Side-chain swaps in a minibinder against a SIR2 family deacylase

The starting design is a 91-residue minibinder that lays its first strand between two strands of its target, a SIR2 family NAD-dependent protein deacylase from Enterobacterales, with a helix on either side. Every structure and binding effect described here is computed rather than measured.

Target sequence: NDNKPLIASDFSESYAEWAWDGGTSRYPEQYFNGKSSKDIYIKHEIATLLNNLSDSVDFSAMEYTEEIEKLKKVRPHAIITTNYDDLLEKIFDNYQPIVGHNVVTVNYTTYGEIMKIHGSSKEPESIIITNEDYVEFYKRKKYISAKLLTYFVEHPLFFIG

Starting binder: GPYIFVFGEYGDEAMREILKEIKEFLRENGVRALYLKKKYRSEFLDDLIDVVENAESEEEQRAKILEVYAKYAKKSKNGVFDFDSFLKFLQ

Predicted starting complex, target first:
């Protein structure tokens, strides 16, 4: 499990090789204009899978409807998540998702933010999964840490899930 | 309410690195963090809803939230949050 980023990097290389060698039609045309990361292809696959699964979720399902309604009623000041999928955004639909580069632009006292610290399936390029992603993430962690310090000073943290 | 919910795996590498970065600040300020076991989640949420719906002032709300925190920190004694042990787990 400590090898997840290295394993993801290996898969990412394979997806990129295939995308340029016969798999081009599977991906949006803009991924081939030289501006995209070499990892965009695996991230596109992950995002597509997660978005399809999320779109199929029936929030009225008996087994978790009561808990979801309770979550909405407690109205946390903000939400921090490592999840890529948009399920929390769908549950807390009046909360603003803050992804990747937007962390430094937000007002830390604002009610109703969802900080997606590993990126979002709605922004495939934002997904942090490969070894290279974690290297870049650590370069930006001071901004995430500053935001968390603001939250910690003002609000108790409840690790729910 | 005046609390932050954190979702995701607690052993997540990104979360561990963030917590290491701010470890000194957490220690100095006695940050209240509760790692809630799944079996207490529904009861915990009910208690928070009661605070949200019935507290008459911001001061009363904050005081009652600390009572909820203390109740569940105590109920989790066999898995009670120990901040030092959590930091060791992250290492």
């Amino acid at each position: 499990n400590d090898n997840k980023p290295l394993i993801a990097s290996d898969f990412s290389e394979s997806y990129a090789e295939w995308a340029w060698d016969g798999g081009t039609s599977r991906y949006p045309e803009q991924y081939f204009n030289g501006k995209s990361s070499k990892d965009i292809y695996i991230k596109h696959e992950i995002a597509t899978l997660l978005n399809n699964l999320s779109d199929s979720v029936d929030f009225s399902a008996m087994e978790y409807t009561e808990e979801i309604e309770k979550l909405k009623k407690v109205r946390p000041h903000a939400i921090i998540t490592t999840n890529y999928d948009d399920l929390l955004e769908k549950i807390f639909d009046n909360y603003q998702p803050i992804v990747g580069h937007n962390v430094v632009t937000v007002n830390y006292t604002t009610y109703g933010e969802i900080m997606k610290i590993h990126g979002s399936s709605k922004e495939p390029e934002s997904i942090i999964i490969t070894n290279e992603d974690y290297v870049e993430f650590y370069k930006r962690k001071k901004y995430i840490s500053a935001k968390l310090l603001t939250y910690f000073v003002e609000h108790p943290l409840f690790f729910i899930g | 309410g005046p609390y932050i919910f954190v979702f995701g795996e607690y052993g997540d590498e990104a979360m561990r690195e963030i917590l290491k970065e701010i470890k000194e600040f957490l220690r100095e300020n006695g940050v209240r963090a509760l790692y809630l076991k799944k079996k207490y989640r529904s009861e915990f949420l009910d208690d928070l809803i009661d605070v949200v719906e019935n507290a008459e002032s911001e001061e009363e709300q904050r005081a009652k939230i600390l009572e909820v925190y203390a109740k569940y920190a105590k109920k989790s004694k066999n898995g009670v949050f120990d901040f030092d042990s959590f930091l060791k787990f992250l290492q």

Binder residues 4 to 7 pair through their backbone with the target's A78 to T82 on one side and P156 to I160 on the other. The binder's first helix lies along the target's F137 to V153, and its second covers K70 to V74.

Introduced into the binder, Y3->P gives a predicted affinity that is greatly improved. The tyrosine in this loop packs against the target's V74, P76 and F158 and hydrogen-bonds to the V74 backbone. Proline keeps V74 and the backbone bond to H77, and touches P156 in place of the rest. Its ring may steady the approach to the strand, though the contacts alone do not explain so large a gain. This variant becomes the current lead.

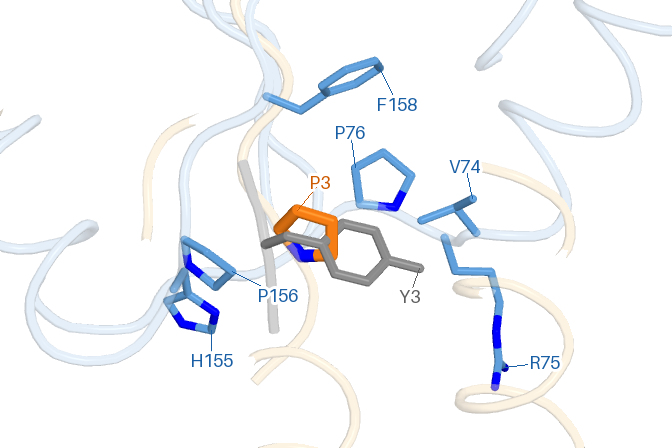
Y3->P near target V74, P76, P156 and F158, with the old side chain gray, the new one orange and target residues blue. These views use one predicted model apiece and draw its polar contacts as dashes; the text goes by what most predictions agree on, which may be fewer bonds.

G1->D + L48->N leaves the modelled hold on the target far looser than the current lead's. Beforehand, G1 makes a backbone hydrogen bond to the target's E154, and L48 in the second helix rests on V74. The variant cannot be placed with confidence. Aspartate near a glutamate and a polar amide against a valine are both plausible liabilities, but their effects cannot be separated.

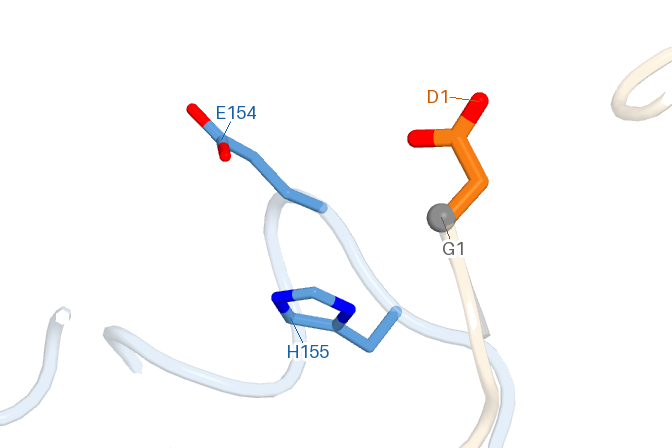
G1->D beside target E154 and H155.

Where F7->Y is made, the binder's predicted affinity drops sharply. Both rings sit among the target's I79, L88 and I160, and the strand pairing with I80 and T82 persists. The added hydroxyl is probably costly in such nonpolar surroundings. Next door, the binder's G8 loses its backbone bond to I160.

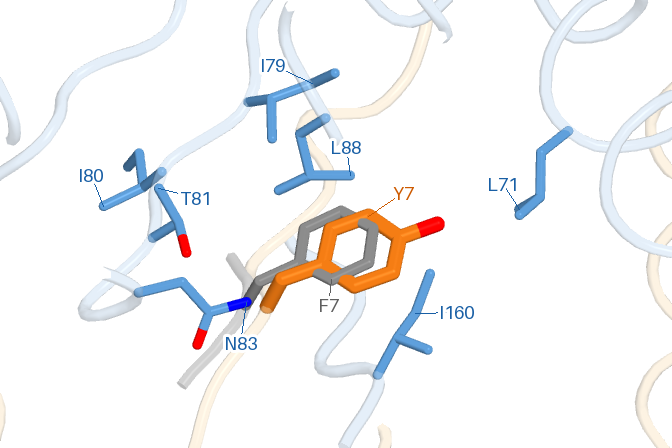
F7->Y among target I79, T81, L88 and I160.

E21->M is probably a neutral change for binding, by prediction. In the first helix, glutamate and methionine both lie against the target's K141 and S145, which suggests that the acid's charge is dispensable here. The current lead stays.

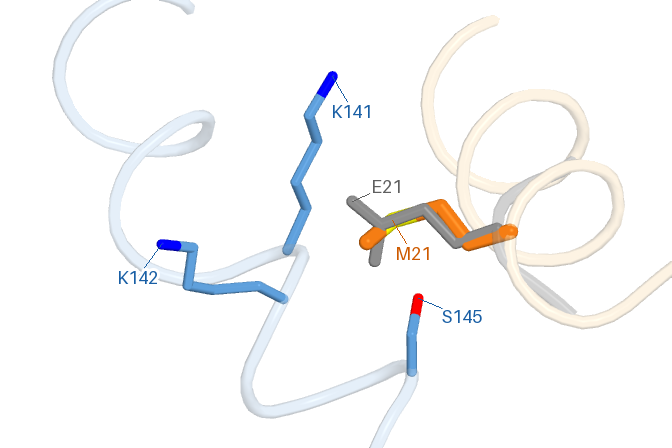
E21->M next to target K141 and S145.

Introduced together, I22->K + A33->F give an expected affinity that is compromised. I22 in the first helix packs on the target's S145, L148 and L149, whereas lysine reaches only L149. In the following loop, A33 touches F152, and phenylalanine meets L157 instead. A charge on a leucine patch seems a poor match, but the bulkier loop residue may share the blame.

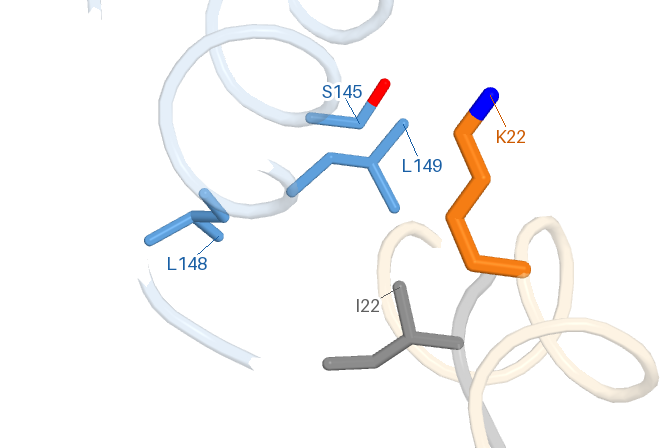
I22->K facing target S145, L148 and L149.

I65->F leaves the computed grip on the target much looser. Isoleucine reaches from the third helix to the target's P156, while phenylalanine finds no lasting contact. That small loss hardly explains the outcome, and the ring may also disturb the binder's own packing.

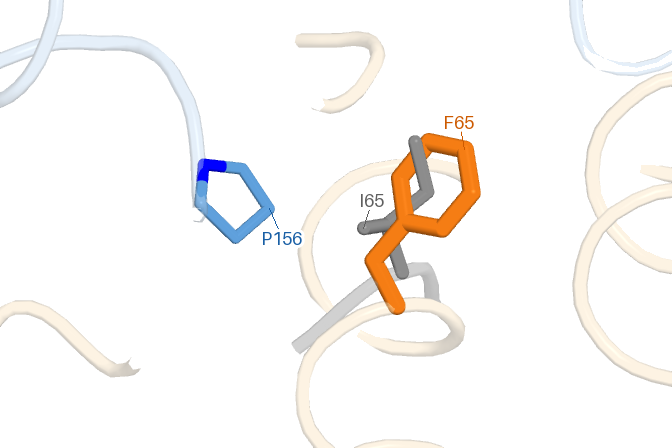
I65->F near target P156.

With E13->R + L36->I, predicted affinity falls steeply. E13 in the first helix only grazes the target's Y134 and Y138, while arginine packs on Y138 and hydrogen-bonds to it. In the loop, isoleucine keeps L36's contact with F158 and adds a backbone bond to F159. These apparent gains, with some reshuffling at the binder's N-terminus, leave the decline unexplained.

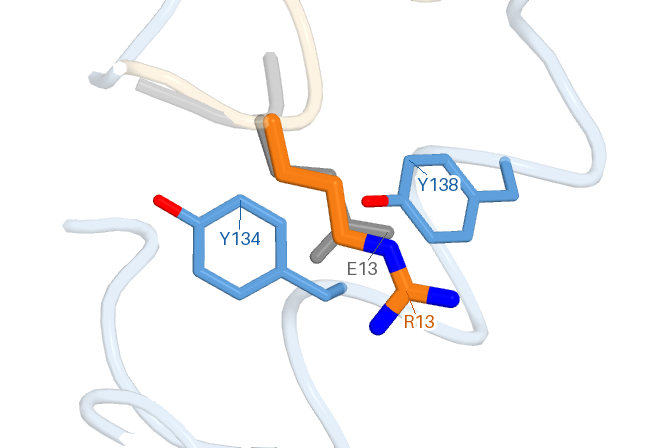
E13->R beside target Y134 and Y138.

F5->Y + R41->A is predicted to make a far worse binder. The strand residue F5 fills a hydrophobic pocket lined by the target's L71, V74, P76, F92, F158 and I160. R41, in the second helix, forms a salt bridge with E67 and leans on F158. No reliable placement emerges for the variant. Burying a hydroxyl or removing the salt bridge could each be responsible.

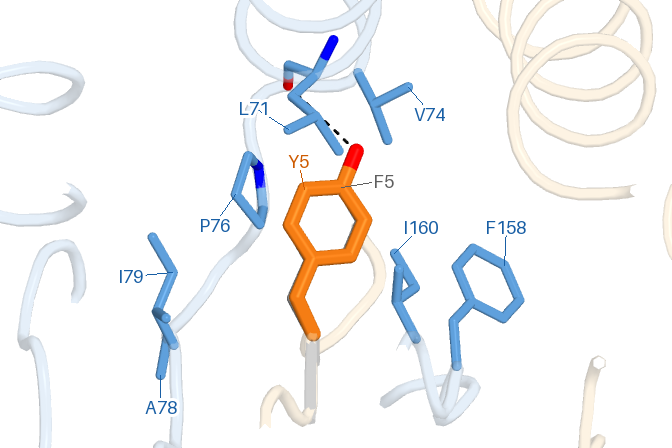
F5->Y amid target L71, V74, P76, F158 and I160.

Placed in the binder, E17->T + E53->N gives a modelled affinity that is badly compromised. E17 in the first helix forms a salt bridge with the target's K141, whereas threonine merely packs against K141 and Y138. E53 in the second helix has no stable partner, and asparagine just brushes R75. The lost charge pair is the likelier cause, although it is not tested alone.

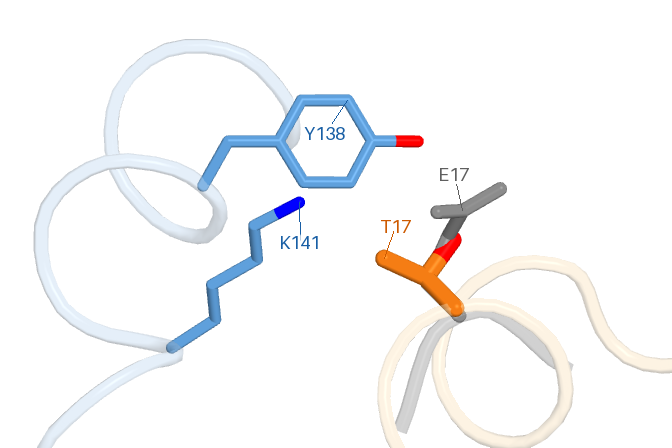
E17->T near target Y138 and K141.

L45->I leaves the predicted hold far looser than the current lead's. From the second helix, both residues pack on the target's K70 and L71, and isoleucine also reaches F158. The G8 backbone bond to I160 disappears, but it also does so in the neutral E21->M variant. The contacts thus explain little, and the site may need leucine's particular shape.

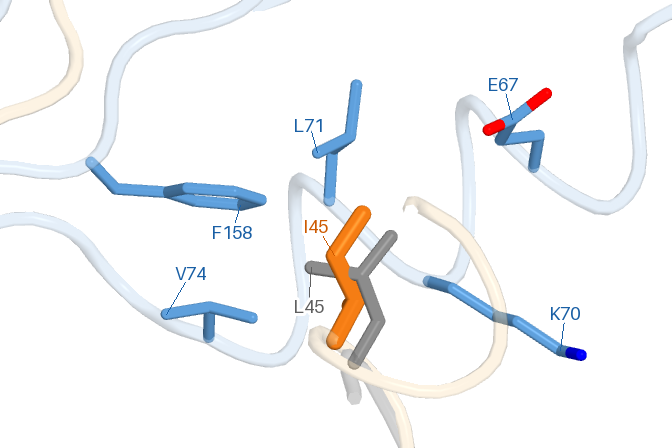
L45->I among target K70, L71 and F158.

Where P3->H is made, computed affinity slips a long way. Proline touches the target's V74 and P156 and pairs with the H77 backbone. Histidine instead packs on H77, Y151 and H155 and pairs with P156 and F158, much as the binder's I4 does in the current lead. The strand appears to slide by one residue, putting a polar ring in a spot suited to an aliphatic side chain.

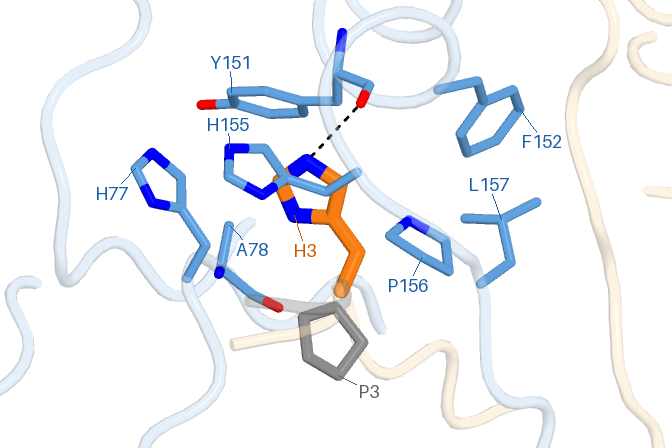
P3->H near target H77, Y151, H155 and P156.

The prediction for P2->H + L45->W is a far worse binder. Histidine keeps P2's contacts with the target's P76 and H155 and adds hydrogen bonds to the V74 and R75 backbone. Tryptophan retains L45's contacts with K70 and L71 and extends to E67 and I160. Meanwhile the binder's F5 loses F92 and its F7 loses T81, so the extra bulk may unseat the strand. Neither swap can be singled out.

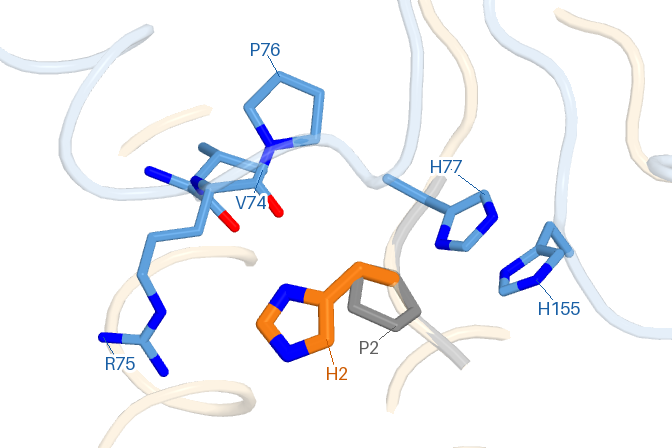
P2->H alongside target V74, R75, P76 and H77.

Introduced into the binder, P3->I + F86->L gives a predicted affinity that is roughly conserved. Leucine in the fourth helix keeps F86's contact with the target's F159. Isoleucine gives up proline's contact with V74, shifts as histidine does, and packs on A78, I80, Y151 and L157, among others. Its nonpolar side chain may suit that pocket better than histidine's, though the second swap clouds the comparison. The current lead is retained.

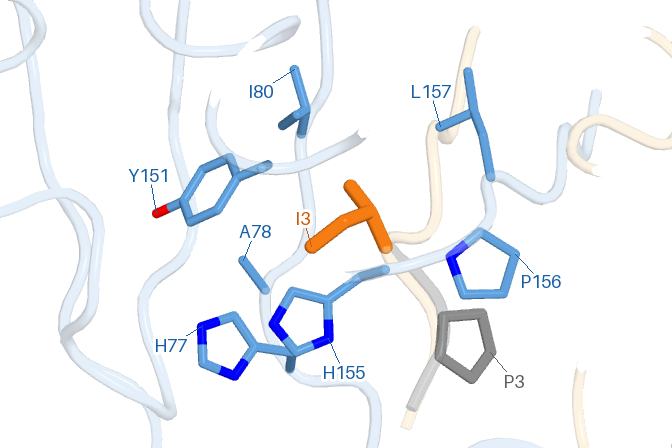
P3->I among target A78, I80, Y151 and L157.

F44->L + L48->I leaves the expected hold on the target much looser. Both sit in the second helix. Leucine still touches the target's F158, as F44 does, and isoleucine adds F158 to L48's contact with V74. Farther off, the binder's N29 and R32 lose contacts with F152. Altered helix packing might be the cause, since simply staying hydrophobic is not enough.

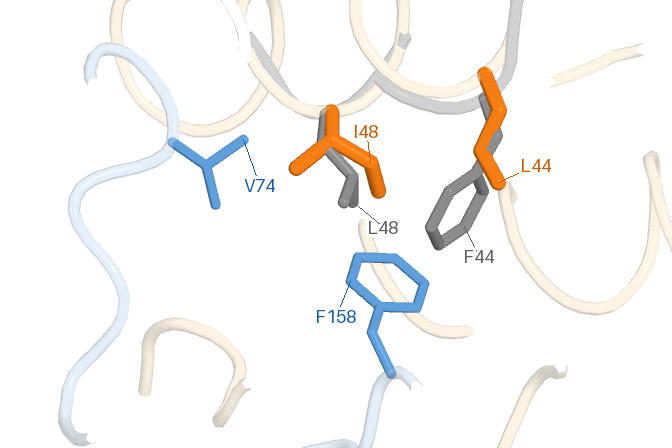
F44->L + L48->I beside target V74 and F158.

Where I4->V + A14->I is made, the binder's predicted affinity climbs. Valine preserves the strand pairing and the packing on the target's A78, I80, Y151, H155 and L157, shedding only H77. In the first helix, A14 touches H118 and F137, while isoleucine also reaches I117, I128 and Y134. Filling that hollow is a plausible source of the gain, but neither swap is tried alone. Both are carried forward.

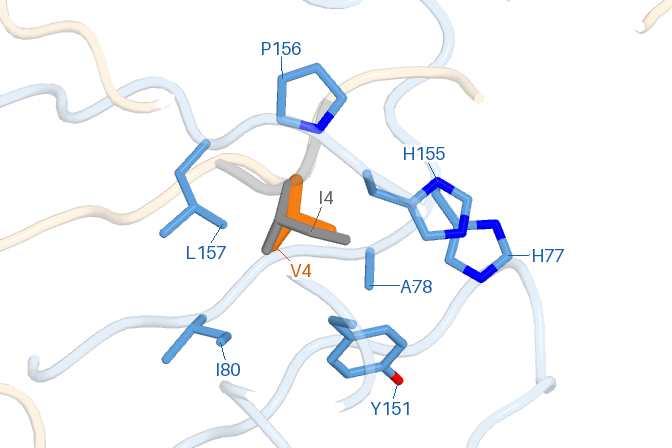
I4->V among target A78, I80, Y151 and L157.

The best design overall carries Y3->P + I4->V + A14->I. It has a confidently modelled interface and is predicted to bind far better than the starting design.

Final binder: GPPVFVFGEYGDEIMREILKEIKEFLRENGVRALYLKKKYRSEFLDDLIDVVENAESEEEQRAKILEVYAKYAKKSKNGVFDFDSFLKFLQ

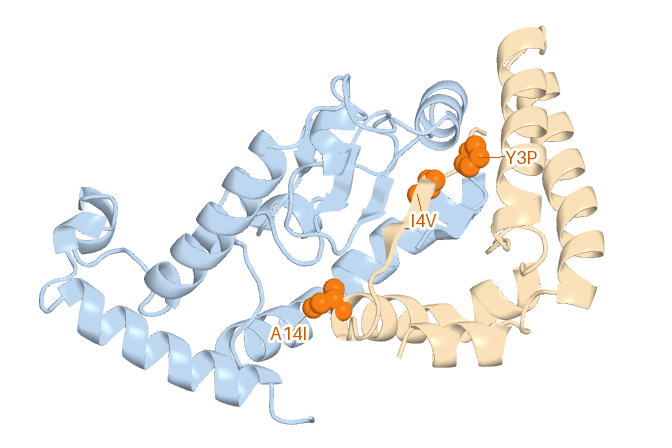
The final complex, with the target pale blue, the binder pale orange and side chains that differ from the start as orange spheres.

For this target, the predictions favor a binder strand paired on both edges, with valine or isoleucine at position 4 and phenylalanines at 5 and 7 in the hydrophobic pockets. Proline ahead of the strand, at 3, is the one gain traced to a single swap. In the first helix they favor isoleucine at 14, seen together with V4, and probably a hydrophobic residue at 22 and an acid at 17 facing the target's K141, while 21 can do without its charge. They favor keeping the binder's L45 and I65 and, on the weaker evidence of paired swaps, R41, F44 and L48. They disfavor hydroxyls on the strand's buried rings, histidine at 3 and reshaping of the second helix's nonpolar face, even when a swap appears to add contacts.